Side-chain replacements in a nanobody against a DUF302 domain-containing protein

Our target is a DUF302 domain-containing protein from Actinomycetota: MEYSYRRVATNGFERIREAIEREVPLHGFAVAGVHDLQATLAAKGFPIQPLCIYELVLDSELSGQDGIALLTPCRLHVYVEEGEVWVGAIRPTLMALMFPEARIEVLASKVEERVVGLVDSAVA

Our starting nanobody is: QVQLQESGGGLVQAGGSLRLSCAASGRTSSLDFLGWFRQAPGKEREFVAAINVVLGTTNYADSVKGRFTISRDNAKNTVYLQMNSLKPEDTAVYYCAAVELLSSGDVEFYWGQGTQVTVSS

Numbering runs sequentially along each chain, without an antibody scheme. The site on the target includes a helix bearing Leu37, Thr40, Leu41 and Lys44, a loop from Gly45 to Gln49, and strands carrying Arg6, His35, Arg75, His77 and Tyr79, among others.

Every structure and effect here comes from comparing computed models, and none is measured. All replacements are in the nanobody, and each mutant is built on and compared with the best design so far, the reference. We begin with a nanobody that the modelling cannot place reliably on the target.

1. We replace Leu55 with Trp in CDR2 and Leu101 with Ser in CDR3, and predicted binding is much stronger. A defined complex appears. Trp55 lies against target Ser4, Arg6, His77, Tyr79, Gly88 and Ala89 and hydrogen-bonds to His77, while Ser101 meets target His35. A broad ring with a hydrogen-bond donor plausibly suits these strands, although the two changes are not separated. This becomes the reference.

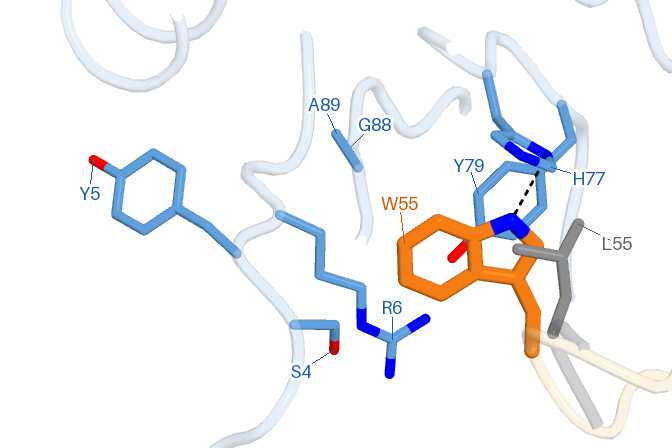
Leu55 to Trp near target Arg6, His77 and Tyr79, with the old side chain gray, the new one orange and target residues blue. These views use one predicted model apiece and draw its polar contacts as dashes; the description keeps to bonds found in a majority of the models.

2. With Asn59 to Ala in CDR2 and Ser101 to Gly, predicted binding is much weaker. Asn59 rests on target Ile48 in the reference, and Ser101 on His35, but the mutant has no dependable placement. Trimming either side chain could remove needed support, and glycine may also loosen CDR3.

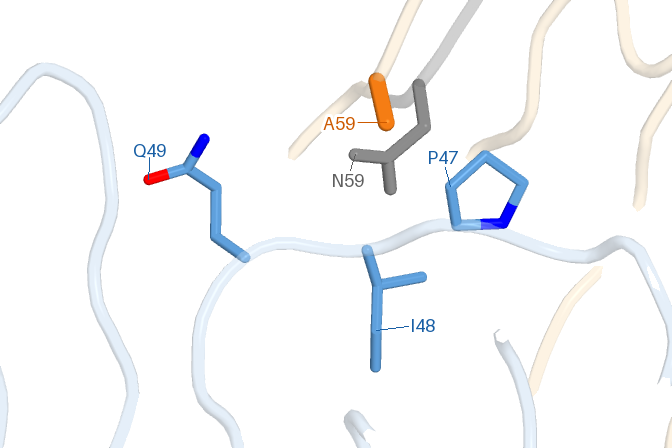
Asn59 to Ala, with target Pro47, Ile48 and Gln49.

3. Thr57 to Ile, in CDR2, is expected to reduce affinity. Threonine touches target Glu81, and isoleucine keeps that contact while also reaching Tyr79. So an extra contact need not help. Perhaps a hydroxyl is a better neighbour for the acidic glutamate than pure hydrocarbon is.

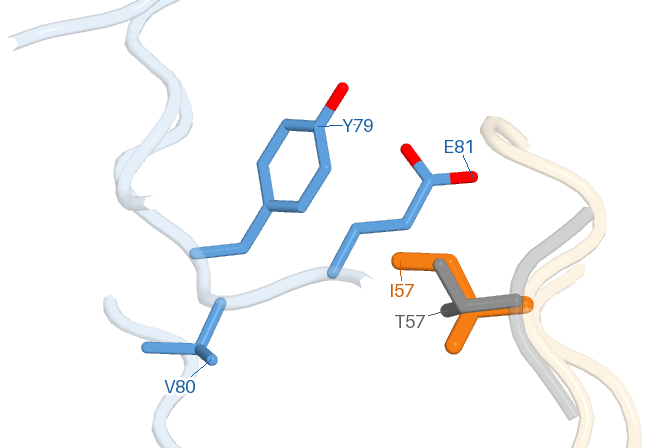
Thr57 to Ile, with target Tyr79, Val80 and Glu81.

4. Next come Ser101 to Tyr and Asp106 to Arg, both in CDR3, and predicted binding is sharply reduced. Tyrosine adds a hydrogen bond to target His35 and a contact with Leu37. However, the salt bridge from Asp106 to target Lys44 is gone, and arginine finds no lasting partner. Nanobody Asp32, Phe47 and Val54 also lose contacts. The charge reversal is a likely contributor.

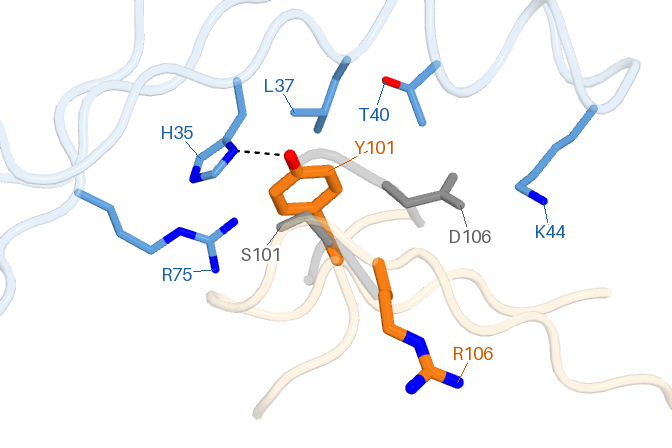
Ser101 to Tyr and Asp106 to Arg, with target His35, Leu37 and Lys44.

5. Combining Trp55 to Val with Asp106 to Trp makes predicted binding far weaker. The nanobody no longer settles in a clear position. Valine is too small to cover the strands around target His77 as tryptophan does, and residue 106 loses the charge that pairs with Lys44. Either loss could matter.

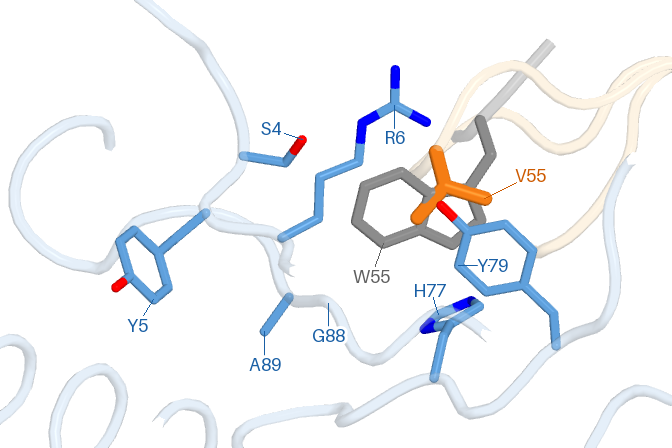
Trp55 to Val, with target Arg6, His77 and Tyr79.

6. For Leu34 to Phe, in CDR1, predicted binding is improved. Leucine has no persistent target contact, and phenylalanine only grazes target Phe46. Meanwhile, nanobody Asn59 trades its contact with target Ile48 for a hydrogen bond to the Pro47 backbone. The benefit may therefore be indirect, with the larger ring adjusting how the nanobody's loops sit. We carry Phe34 forward.

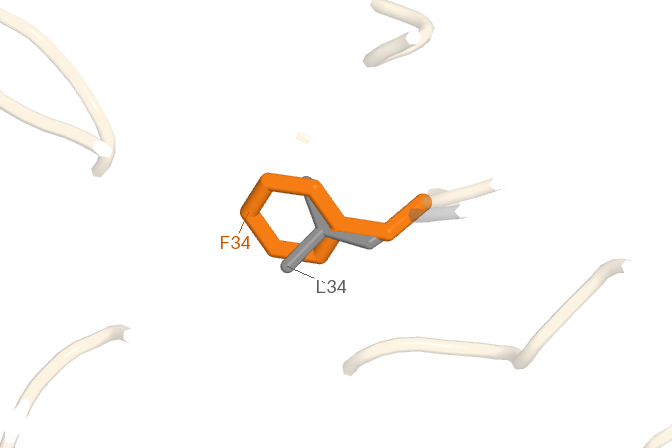
Leu34 to Phe, with no target residue near enough to be drawn.

7. Val99 to Leu, in CDR3, is expected to reduce affinity greatly. Both side chains touch target Leu41 and Phe46, so the contacts do not explain the drop. One possibility is that this hydrophobic spot fits compact valine and leaves little room for anything longer.

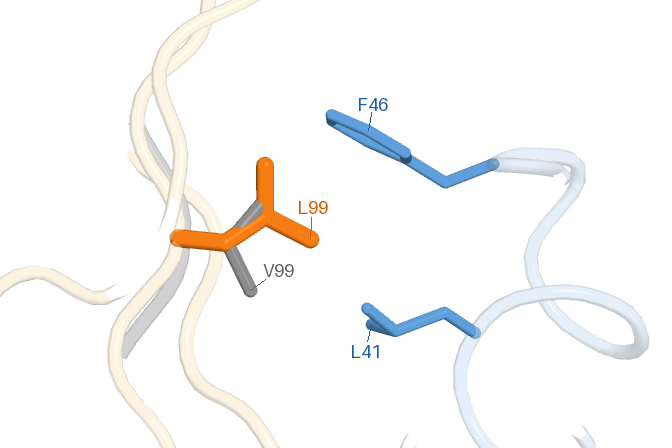
Val99 to Leu, with target Leu41 and Phe46.

8. With Ser30 to Ile and Phe33 to Glu, both in CDR1, predicted binding is much stronger. Residue 30 makes no steady contact in either form. Phe33 touches target Leu41, Phe46, Ile48 and Leu51, whereas glutamate keeps only Phe46 and Ile48. In CDR2, Thr57 gains target Gln49 and Asn59 regains Ile48. Shedding the ring may let the nanobody seat differently, but we cannot divide the credit between the replacements. Both enter the reference.

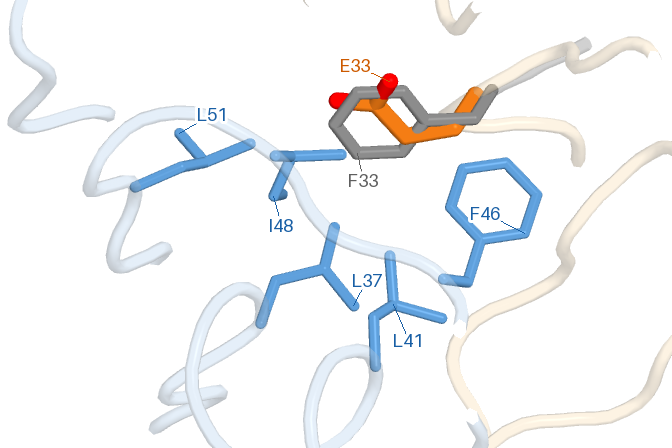
Phe33 to Glu, with target Leu41, Phe46, Ile48 and Leu51.

9. We now pair Phe34 to Lys with Gly105 to Ala in CDR3, and predicted binding is weaker. Lysine still skims target Phe46. Alanine keeps glycine's light touch on target Thr40 but not on His35. Ser101 also leaves His35, and the Asp106 salt bridge to target Lys44 breaks, suggesting that CDR3 has shifted.

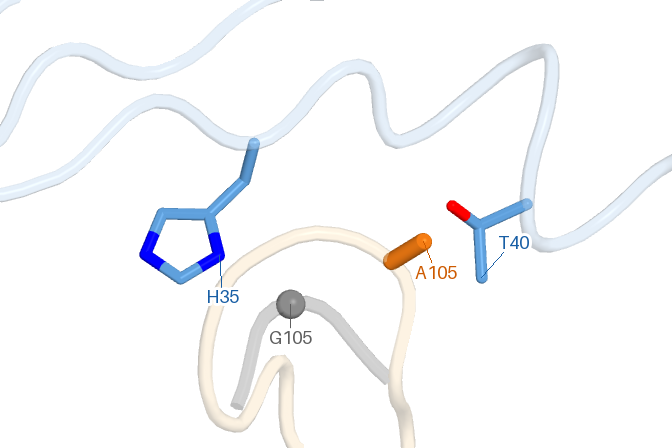
Gly105 to Ala, with target His35 and Thr40.

10. Ser101 to Leu with Phe109 to Trp, both in CDR3, leaves predicted binding essentially unchanged. Leucine extends from target His35 to Leu37 and Ile53, and its backbone hydrogen-bonds to Arg75. Tryptophan retains target Lys44 and Phe46 but loses Leu41, while nanobody Phe37, Val54 and Val107 each give up a contact. Gains and losses may cancel, and the reference stands. Since the original leucine is tolerated here, Trp55 looks the likelier source of the first mutant's gain.

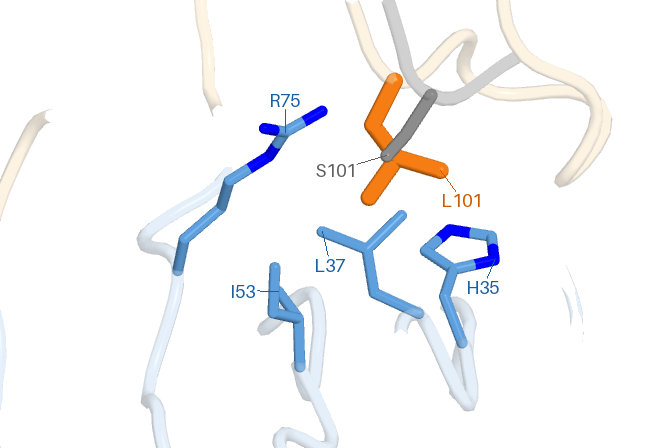
Ser101 to Leu, with target His35, Leu37, Ile53 and Arg75.

11. When Phe34 to Ile accompanies Phe109 to Tyr, predicted binding is reduced. Isoleucine loses the faint contact with target Phe46. Tyrosine, like tryptophan before it, keeps target Lys44 and Phe46 without reaching Leu41. Contacts along the target loop also rearrange, with Glu33 leaving Ile48 and Thr57 leaving Gln49. Undoing the helpful Phe34 may explain part of the cost.

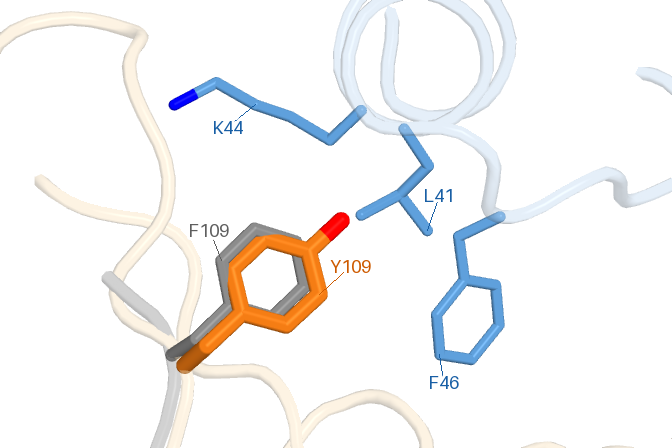
Phe109 to Tyr, with target Leu41, Lys44 and Phe46.

12. Glu33 to Val together with Gly105 to Phe is expected to reduce affinity substantially. Valine adds target Leu41 to the existing Phe46 and Ile48 contacts, while the new phenylalanine merely brushes Thr40. Nanobody Ser103 and Ser104 form new hydrogen bonds, but Asp106 again parts from target Lys44. Both replacements of Gly105 coincide with that loss, so glycine may allow the loop shape that the salt bridge needs.

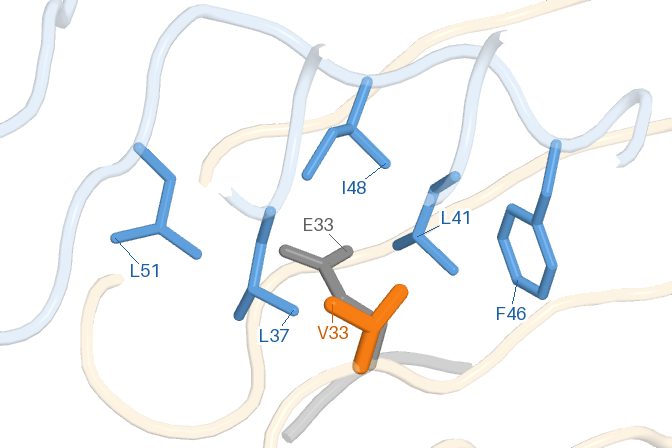
Glu33 to Val, with target Leu41, Phe46 and Ile48.

13. With Ser101 to Lys and Val107 to Tyr in CDR3, predicted binding is far weaker. Lysine keeps target His35 and forms a salt bridge with Glu55, but sits near the positive Arg75. Val107 lies along target Thr40, Leu41 and Lys44, whereas tyrosine touches Leu37 and Thr40. The Asp106 salt bridge disappears too. Charge repulsion and a poorer fit against the helix could both contribute.

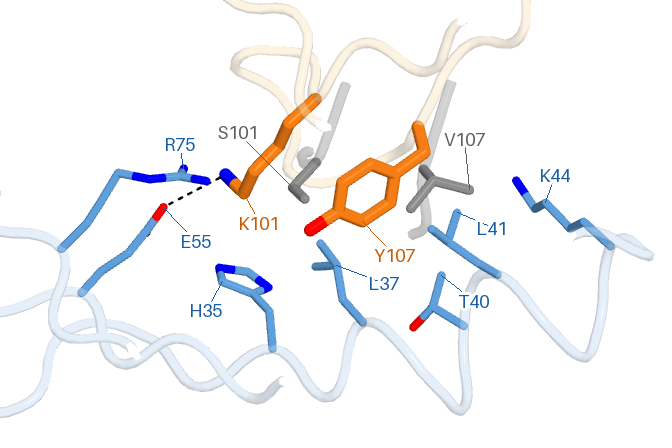
Val107 to Tyr and Ser101 to Lys, with target Thr40, Leu41, Lys44, Glu55 and Arg75.

14. Changing Trp55 to Asn and Leu102 to Met in CDR3 greatly reduces predicted binding. No trustworthy complex emerges. Leu102 has only a marginal contact with target His35, so suspicion falls mainly on position 55. Asparagine can donate a hydrogen bond, but it cannot supply tryptophan's broad surface.

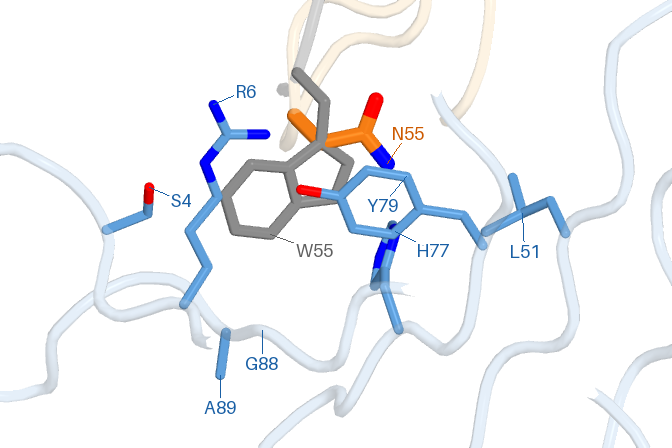
Trp55 to Asn, with target Arg6, His77 and Tyr79.

15. For Trp55 to Leu with Val99 to Met, predicted binding is much weaker. The nanobody's placement is again uncertain. Leucine is hydrophobic but lacks the ring and the donor that engage target His77. Methionine also lengthens the side chain facing target Leu41 and Phe46, where leucine has already proved costly, so both changes are suspect.

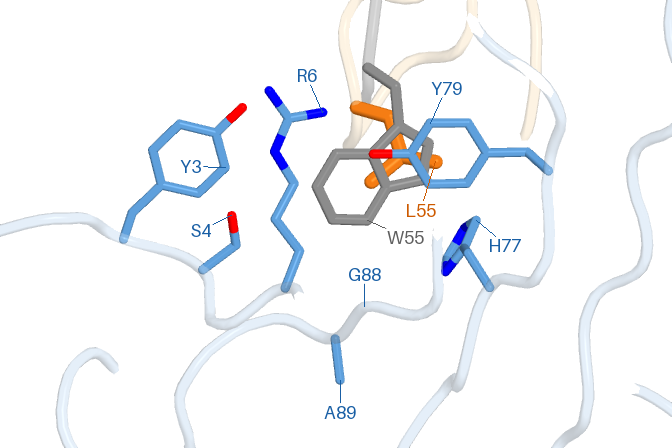
Trp55 to Leu, with target Arg6, His77 and Tyr79.

16. Asp32 to Tyr in CDR1, with Val99 to Phe, is expected to reduce affinity markedly. Tyrosine touches target Ile53 and Arg75, but offers Arg75 a hydrogen bond in place of aspartate's salt bridge. Phenylalanine keeps target Leu41 and swaps Phe46 for Leu37. New hydrogen bonds from nanobody Ser101 and Gly105 apparently do not compensate for the lost charge pair or the bulk at 99.

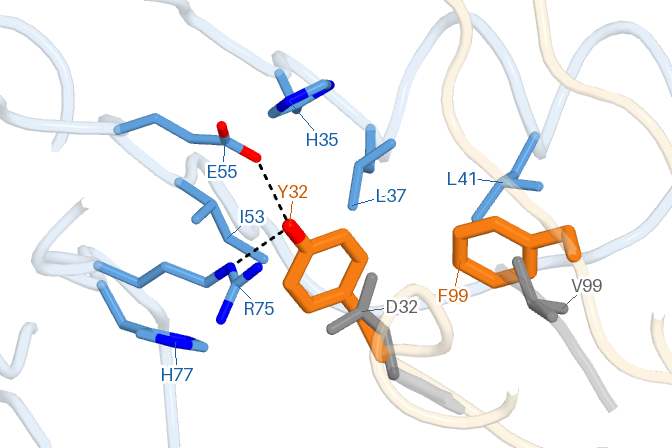
Asp32 to Tyr and Val99 to Phe, with target Leu37, Leu41, Ile53 and Arg75.

Our best design is therefore mutant 8, carrying Ile30, Glu33, Phe34, Trp55 and Ser101. Its interface is modelled with confidence, and its predicted binding is far stronger than at the start.

Its sequence is: QVQLQESGGGLVQAGGSLRLSCAASGRTSILDEFGWFRQAPGKEREFVAAINVVWGTTNYADSVKGRFTISRDNAKNTVYLQMNSLKPEDTAVYYCAAVESLSSGDVEFYWGQGTQVTVSS

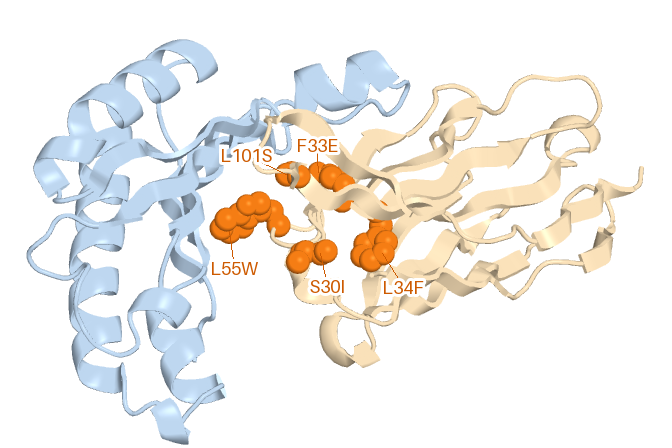
The final complex, with the target pale blue, the nanobody pale orange and side chains that differ from the start as orange spheres.

So what does this target want? On the strands around its His77 and Tyr79, the predictions favor tryptophan at nanobody position 55, with polar Thr57 nearby. Every mutant lacking that tryptophan loses its defined placement, though each has a second replacement.

Around target Leu41 and Phe46, they favor compact Val99, with Val107 and Phe109 along the helix. Framework Phe37 and Phe47, together with Ala50, also surround target Phe46, while Asn59 holds the Pro47 backbone. In CDR1, the preferred combination is Phe34 with Glu33 and Ile30.

The models also favor acids facing the target's positive charges: Asp32 for Arg75, and Asp106 for Lys44, with Gly105 beside it. Position 101 takes serine or, in the pairing tried, leucine. They argue against shrinking residue 55, enlarging 99 or 105, and giving up those salt bridges, even in exchange for extra contacts elsewhere.